Side-chain swaps in an antibody Fv against CyaY

The surface this antibody Fv covers is mostly β-strand, a patch where small, aliphatic and aromatic side chains mix with polar and basic ones, with a little help from the loops. It belongs to the iron-sulfur cluster assembly protein CyaY from a Betaproteobacteria bacterium. Every structure and every verdict on binding here is computed, and none has been measured.

The target sequence: MPKSVAPMIEESAFIALTDRVLDTIGAALDASESDLDWSENDGVLTIECADGSRIIVNRHMPNRELWVAAKSGGFHFRAEGGAWRDTKSGEELATALERLLQTQGGVVVHLPPLPVGKST

The starting Fv: VH: QVQLVQSGAEVKKPGSSVKVSCKASGYNFVIYNMEWVRQAPGQGLEWMGIIKSVYAETDYNQRFKGRVTITADESTSTAYMELSSLRSEDTAVYYCARELVGQPIGLDLWGQGTLVTVSS VL: DIVMTQTPLSLSVTPGQPASISCRSSQSLVNSNGDTLLHWYLQKPGQSPQLLIYEASNRFSGVPDRFSGSGSGTDFTLKISRVEAEDVGVYYCMQTLQLPYTFGQGTKLEIK

Folding the sequences together gives this model.
Amino acid sequence: MPKSVAPMIEESAFIALTDRVLDTIGAALDASESDLDWSENDGVLTIECADGSRIIVNRHMPNRELWVAAKSGGFHFRAEGGAWRDTKSGEELATALERLLQTQGGVVVHLPPLPVGKST
Amino acid sequence: QVQLVQSGAEVKKPGSSVKVSCKASGYNFVIYNMEWVRQAPGQGLEWMGIIKSVYAETDYNQRFKGRVTITADESTSTAYMELSSLRSEDTAVYYCARELVGQPIGLDLWGQGTLVTVSS
Amino acid sequence: DIVMTQTPLSLSVTPGQPASISCRSSQSLVNSNGDTLLHWYLQKPGQSPQLLIYEASNRFSGVPDRFSGSGSGTDFTLKISRVEAEDVGVYYCMQTLQLPYTFGQGTKLEIK
Repeated sequence: MPKSVAPMIEESAFIALTDRVLDTIGAALDASESDLDWSENDGVLTIECADGSRIIVNRHMPNRELWVAAKSGGFHFRAEGGAWRDTKSGEELATALERLLQTQGGVVVHLPPLPVGKST
Repeated sequence: QVQLVQSGAEVKKPGSSVKVSCKASGYNFVIYNMEWVRQAPGQGLEWMGIIKSVYAETDYNQRFKGRVTITADESTSTAYMELSSLRSEDTAVYYCARELVGQPIGLDLWGQGTLVTVSS
Repeated sequence: DIVMTQTPLSLSVTPGQPASISCRSSQSLVNSNGDTLLHWYLQKPGQSPQLLIYEASNRFSGVPDRFSGSGSGTDFTLKISRVEAEDVGVYYCMQTLQLPYTFGQGTKLEIK
């Protein structure tokens, strides 16, 4: 039995929460002067960088995580303790995305606090 | 249903080219890389290359020295592998297989395979 | 290129008995994040390969718990606790640490 079957956030609630997170990121990109194109479809946010590469944020239902794919690697975030934290490094998701937008995207974008839902 | 469906078997002459298609359905095409693996009769598996549709990159096994070209069409969810300057030793079953971006979990879905026979 | 070496290349097993397949890599398969990038596949007769174990020890969805993987660094093992007739085929290990990705030679499992 994995981890004593602690209750995970319900599927529909996780979808709603992560949709709000992705919408928040998209709105911040639109409000920025960066002019990066982005699109969102069914739990996948795709950010088009000037060099033709992408930064992708996608919902991973099995683990109840948000996953980020960039040229520098893959990063997995879980909502714990009032923040989305990288499951390996502990880096906060908005901070990680700002870093990736700068290093891969060549732009400075400020992300607002991202929705975390209720404490689990 | 989640599947990869490849084009049909081909018989080719030495020196010609073959282009194999791989149509994805039932999942979000953009969050997976597509890879190509071949298997000569009675032999093991040989990795040919990858198209990272989210990173604007392709990478090839140098054993093929520029004879392989991998492309993708996101609008049709279809990947292609072209092998040029065919030789009799290129007779093999060619597979497409996907890999989730951001997590190195291996090739979790494979096409049915396409037999390419190269004979004079 | 990372060389992947499987042993044995062939084995015959009485149904209900255990089986063990070894895979050795020419260099460590651990990346900078601590992930072990070694995966196991089964190719049943006449079929495409299918994923069994990813990252050395994680069973893929739908894979029976009689399959287990272990090891790290350069030495890896796939075990089948009780072999069944449906387990017949060729088993491959694969590394995804660096390009080109490479497979072991395969281990053919037969029922005695």

HC and LC mark the antibody's heavy and light chains, each numbered sequentially. In the starting model, HC Asn28 and Ile31 lie against CyaY Val44, and HC Val54 makes a backbone hydrogen bond with CyaY Arg54. CDR-H3 covers CyaY Trp67, Ala69 and His76. Salt bridges join framework HC Glu74 to CyaY Arg54 and LC Asp35 to CyaY Lys88. Each variant is built on and compared with the reference, the best design so far.

The first variant is HC Leu100→Ala, at a CDR-H3 leucine that rests on CyaY Trp67. Predicted affinity is lower, and the start remains the reference. The complex cannot be modelled with confidence, but a methyl group plausibly leaves bare much of the indole that leucine covered.

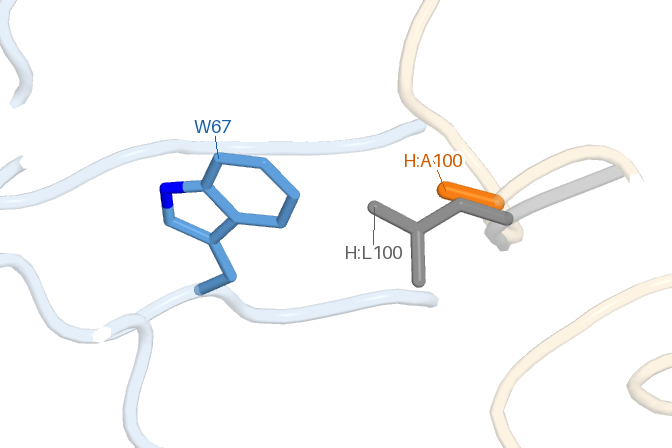
HC Leu100→Ala beside CyaY Trp67, with the old side chain gray, the new one orange and the target's residues blue. The close-ups each come from a single predicted structure, whose polar contacts are dashed; the description keeps to bonds found in a majority of the models.

Next comes HC Leu100→Tyr + HC Gly102→Glu + LC Asn33→Asp. The leucine meets CyaY Trp67, the glycine grazes CyaY Ala69 and Gly74, and the asparagine has no lasting target contact. The combination is predicted to be damaging. No reliable pose emerges, so crowding by the enlarged CDR-H3 residues is only a guess.

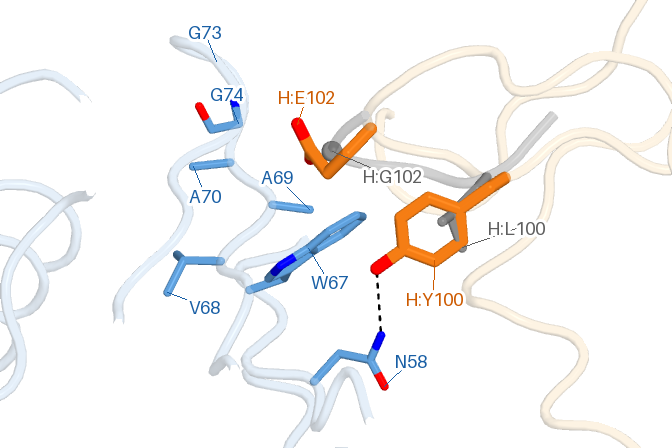
HC Leu100→Tyr + HC Gly102→Glu near CyaY Trp67, Ala69 and Gly74.

HC Val101→Phe + LC Asp35→Ala changes a valine lying on CyaY Ala69 and the aspartate paired with CyaY Lys88. This variant has lower predicted affinity. Its placement is uncertain, and either the bulk of the ring or the removal of the salt-bridging carboxylate could be responsible.

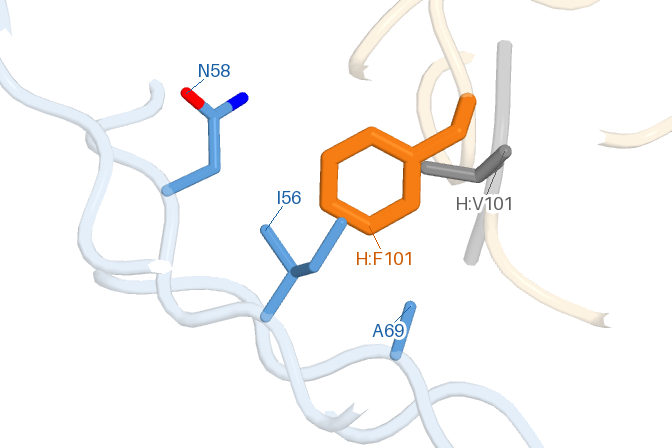
HC Val101→Phe with CyaY Ile56, Asn58 and Ala69.

In HC Tyr55→Ala + LC Asn33→Asp, the old CDR-H2 tyrosine leans on CyaY Lys71, while the CDR-L1 asparagine has no regular partner. The pair is predicted to be advantageous and becomes the reference. HC Ala55 still reaches the lysine, LC Asp33 finds no steady contact, and HC Ile31 leaves CyaY Val44. A smaller side chain may let CDR-H2 settle, or the added negative charge may suit the site's basic residues from a distance, but the two cannot be separated.

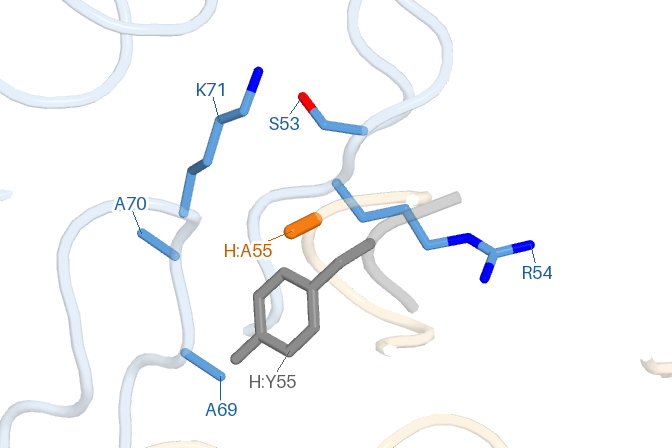
HC Tyr55→Ala with CyaY Ala69, Ala70 and Lys71.

HC Val54→Trp + HC Ala56→Gln + HC Gln103→Leu spans two loops. The valine bonds through its backbone to CyaY Arg54 and now sits against Ala69 and Ala70, the alanine skims CyaY Gly52 and Ser53, and the glutamine lies against CyaY His76 and hydrogen bonds to it. Predicted affinity is much lower. There is no trustworthy pose to inspect, though tryptophan may overfill the valine's space, and leucine cannot make the glutamine's side-chain hydrogen bond.

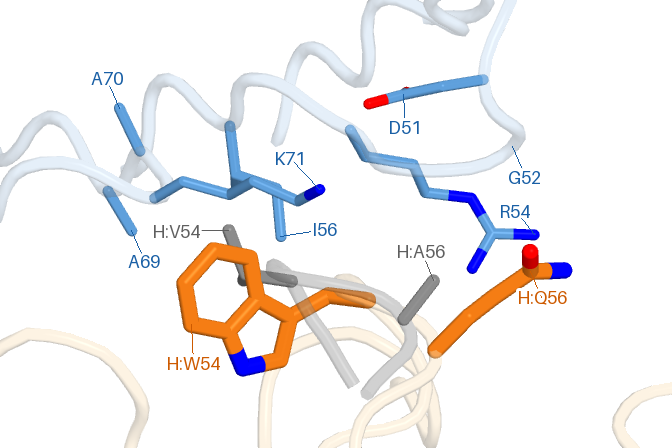
HC Val54→Trp + HC Ala56→Gln among CyaY Gly52, Arg54, Ala69 and Ala70.

With HC Ala55→Trp + HC Leu100→Trp + LC Asp33→Glu, the outgoing HC residues touch CyaY Lys71 and Trp67 respectively, and the aspartate stays off the target. The set is predicted to be tolerated, with no real gain, so the reference stands. The pose shifts, and HC Trp55 spreads over CyaY Ala69, Ala70 and Lys71. HC Trp100 hydrogen bonds to CyaY Asn58 and contacts Trp67, Val68, Ala69, Gly74 and His76, while LC Glu33 remains unengaged. HC Asn28 and Ile31 return to CyaY Val44, and HC Val54 trades the CyaY alanines for Arg54. The rearrangement may cost about as much as the added contact provides.

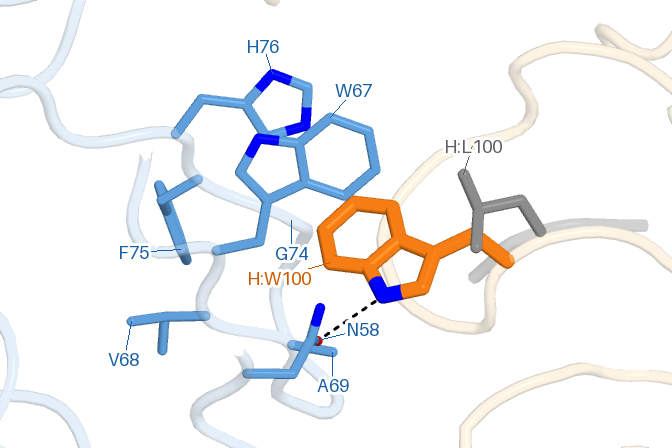
HC Leu100→Trp with CyaY Asn58, Trp67, Ala69 and His76.

HC Ser53→Phe alters a CDR-H2 serine in glancing contact with CyaY Arg54. Predicted affinity is higher, and the swap is carried forward. HC Phe53 makes a backbone hydrogen bond to that arginine. Since the ring does not supply the bond, it probably helps indirectly, by shaping the loop.

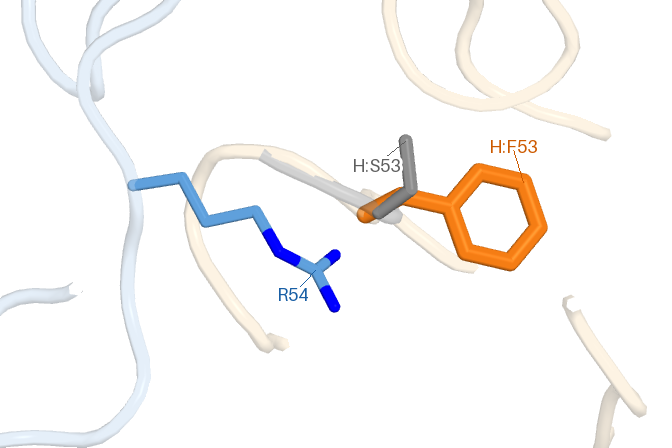
HC Ser53→Phe beside CyaY Arg54.

HC Gln103→His replaces the glutamine resting against CyaY His76. Predicted affinity is essentially unchanged, and the reference keeps glutamine. Histidine makes the same contact, which suggests that these polar side chains of similar size do much the same job.

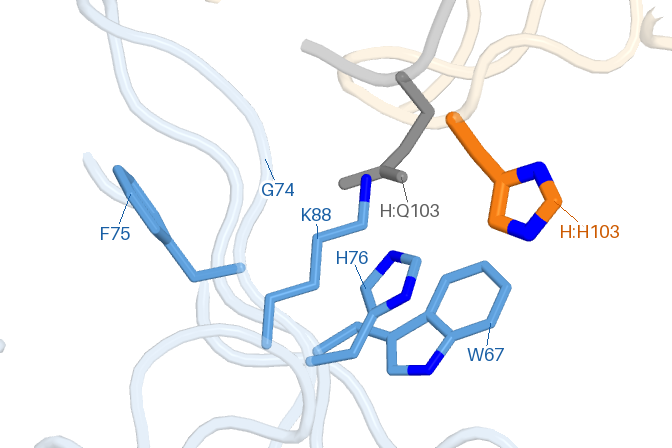
HC Gln103→His with CyaY Trp67, His76 and Lys88.

The next swap, HC Ala56→Pro, falls where alanine brushes CyaY Gly52 and Ser53. It is predicted to be damaging. Proline brushes the same residues, so the contacts offer no explanation, although its ring may restrict the CDR-H2 backbone unfavorably.

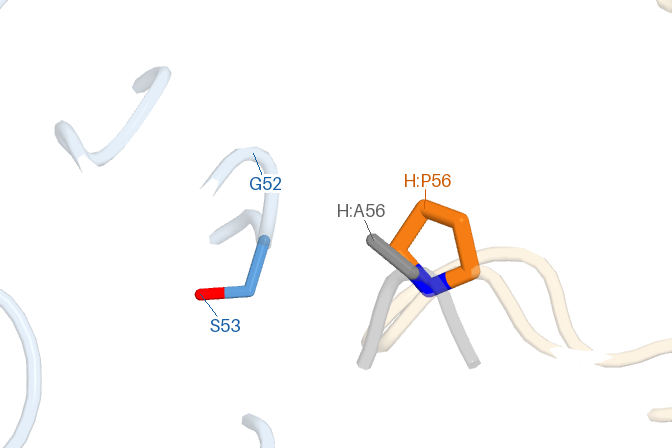
HC Ala56→Pro next to CyaY Gly52 and Ser53.

In CDR-H1, HC Ile31→Leu exchanges a residue that by now lies on CyaY Ile56. The swap is predicted to be advantageous and joins the reference. Leucine keeps the same partner, so the cause is not evident. Moving the branch point away from the backbone perhaps improves the hydrophobic fit.

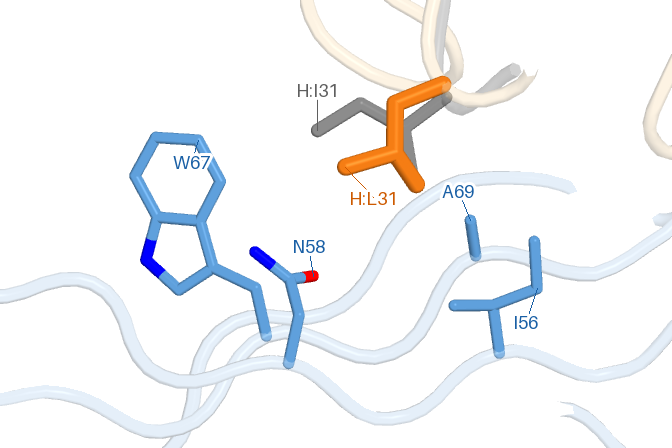
HC Ile31→Leu with CyaY Ile56, Asn58, Trp67 and Ala69.

HC Phe53→Pro changes the phenylalanine whose backbone bonds to CyaY Arg54. Predicted affinity comes out lower, and phenylalanine stays. The hydrogen bond survives with proline, so that bond alone does not account for the preference here, and loop shape is a likelier cause.

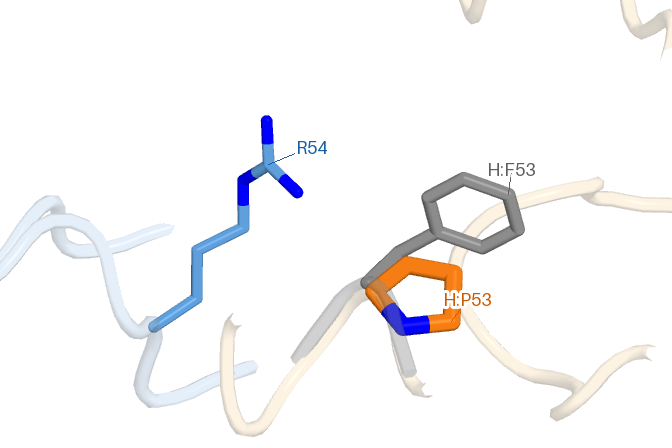
HC Phe53→Pro beside CyaY Arg54.

HC Val101→Ile + HC Gln103→Tyr + HC Ile105→Asp lies wholly within CDR-H3. The valine touches CyaY Ala69, the glutamine touches CyaY His76, and the isoleucine has no consistent target contact. Together they give higher predicted affinity, making this the new reference. HC Ile101 extends from CyaY Ala69 to Gly73, and HC Tyr103 hydrogen bonds to CyaY His76 and Thr87 while lying against His76 and Lys88. HC Asp105 stays unengaged, and HC Ala56 loses its contact with CyaY Ser53. Tyrosine's flat ring and polar tip look well suited to this corner, though the gain belongs to the whole set.

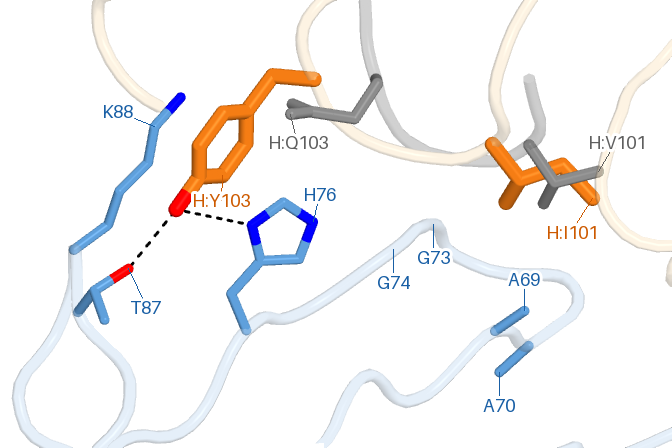
HC Val101→Ile + HC Gln103→Tyr with CyaY Ala69, Gly73, His76, Thr87 and Lys88.

HC Gly102→Gln + HC Tyr103→Phe replaces a glycine just reaching CyaY Gly74 and the tyrosine bonded to CyaY His76 and Thr87. The pair is predicted to be damaging. HC Gln102 hydrogen bonds to CyaY Asn58, makes a backbone hydrogen bond to His76 and contacts Trp67, Val68, Ala69 and Gly74. HC Phe103 lies on CyaY Trp67 and His76 without the tyrosine's hydrogen bonds. HC Ile101 slips off CyaY Gly73, and HC Ala56 regains CyaY Ser53. The missing hydroxyl may outweigh the new contacts, or the loop may need glycine's flexibility.

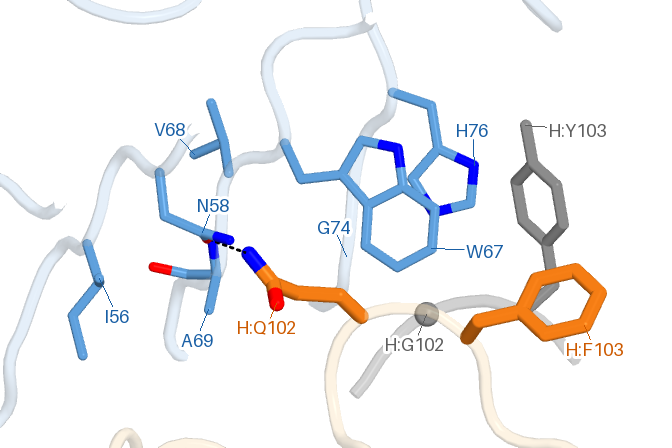
HC Gly102→Gln + HC Tyr103→Phe with CyaY Asn58, Trp67, Gly74 and His76.

HC Phe53→Pro is then made in the current reference, where the phenylalanine only grazes CyaY Arg54. This time predicted affinity is much lower. Proline has the same faint contact, but HC Tyr103 loses its hydrogen bond to CyaY His76, hinting that a change in CDR-H2 can alter how CDR-H3 sits.

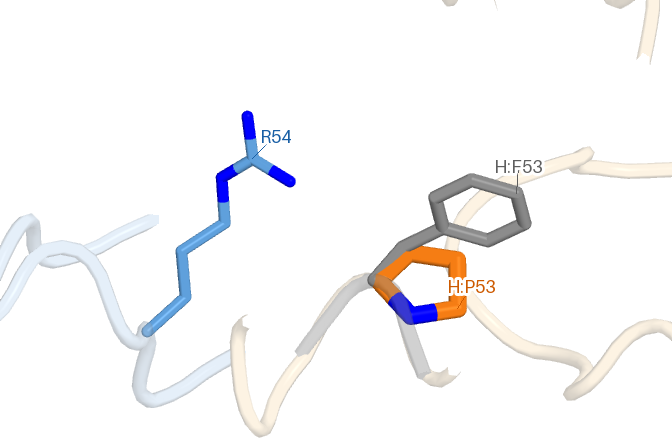
HC Phe53→Pro shown with CyaY Arg54.

HC Tyr103→Glu changes only the tyrosine that engages CyaY His76, Thr87 and Lys88. The swap is predicted to be severely damaging. Glutamate hardly reaches the histidine, and HC Ile101 comes away from CyaY Ala69. Even with a lysine nearby, a carboxylate apparently cannot replace the ring's surface and reach.

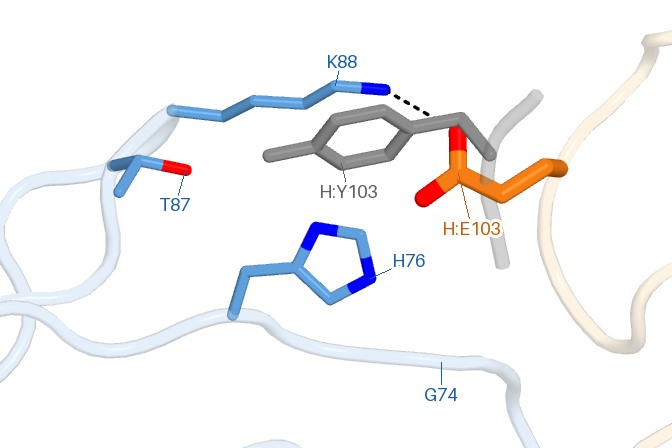
HC Tyr103→Glu with CyaY His76, Thr87 and Lys88.

The best design overall carries HC Ile31→Leu + HC Ser53→Phe + HC Tyr55→Ala + HC Val101→Ile + HC Gln103→Tyr + HC Ile105→Asp + LC Asn33→Asp. Its predicted affinity is much higher than the start's, and its interface is modelled with confidence.

Its sequence: VH: QVQLVQSGAEVKKPGSSVKVSCKASGYNFVLYNMEWVRQAPGQGLEWMGIIKFVAAETDYNQRFKGRVTITADESTSTAYMELSSLRSEDTAVYYCARELIGYPDGLDLWGQGTLVTVSS VL: DIVMTQTPLSLSVTPGQPASISCRSSQSLVNSDGDTLLHWYLQKPGQSPQLLIYEASNRFSGVPDRFSGSGSGTDFTLKISRVEAEDVGVYYCMQTLQLPYTFGQGTKLEIK

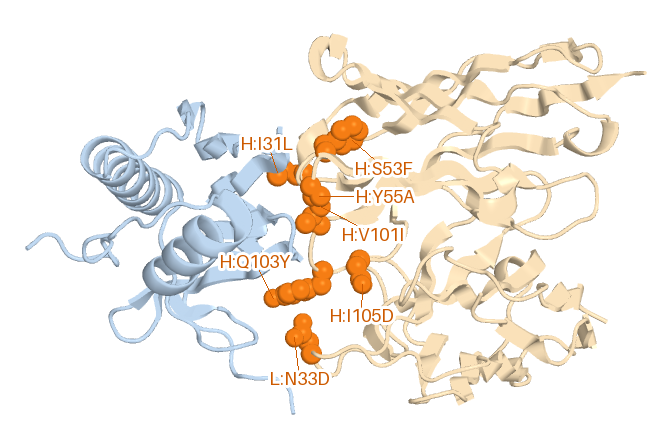
The whole final complex, with CyaY pale blue, the Fv pale orange and the side chains that differ from the start as orange spheres.

Against this face of CyaY, the predictions favor a heavy-chain interface with aliphatic side chains over the strands: HC Leu31 on CyaY Ile56, HC Leu100 on CyaY Trp67 and HC Ile101 on CyaY Ala69 and Gly73. At HC 103 they favor tyrosine, which offers both a ring and hydrogen bonds around CyaY His76, Thr87 and Lys88. In CDR-H2 they prefer phenylalanine at HC 53 followed by compact residues, with CyaY Arg54 held by the HC Val54 backbone and HC Glu74. HC Ala55, Ile101 and Asp105 and LC Asp33 arrive only in combinations, so their individual worth is unknown.

The predictions argue against proline at HC 53 or 56, alanine at HC 100 and glutamate at HC 103. Less certainly, since the evidence comes from combined swaps, they disfavor large aromatics at HC 54 or 101 and replacing HC Gly102. Extra contact alone does not raise predicted affinity here, and a side chain seems to help most when it lets the neighboring loops stay seated.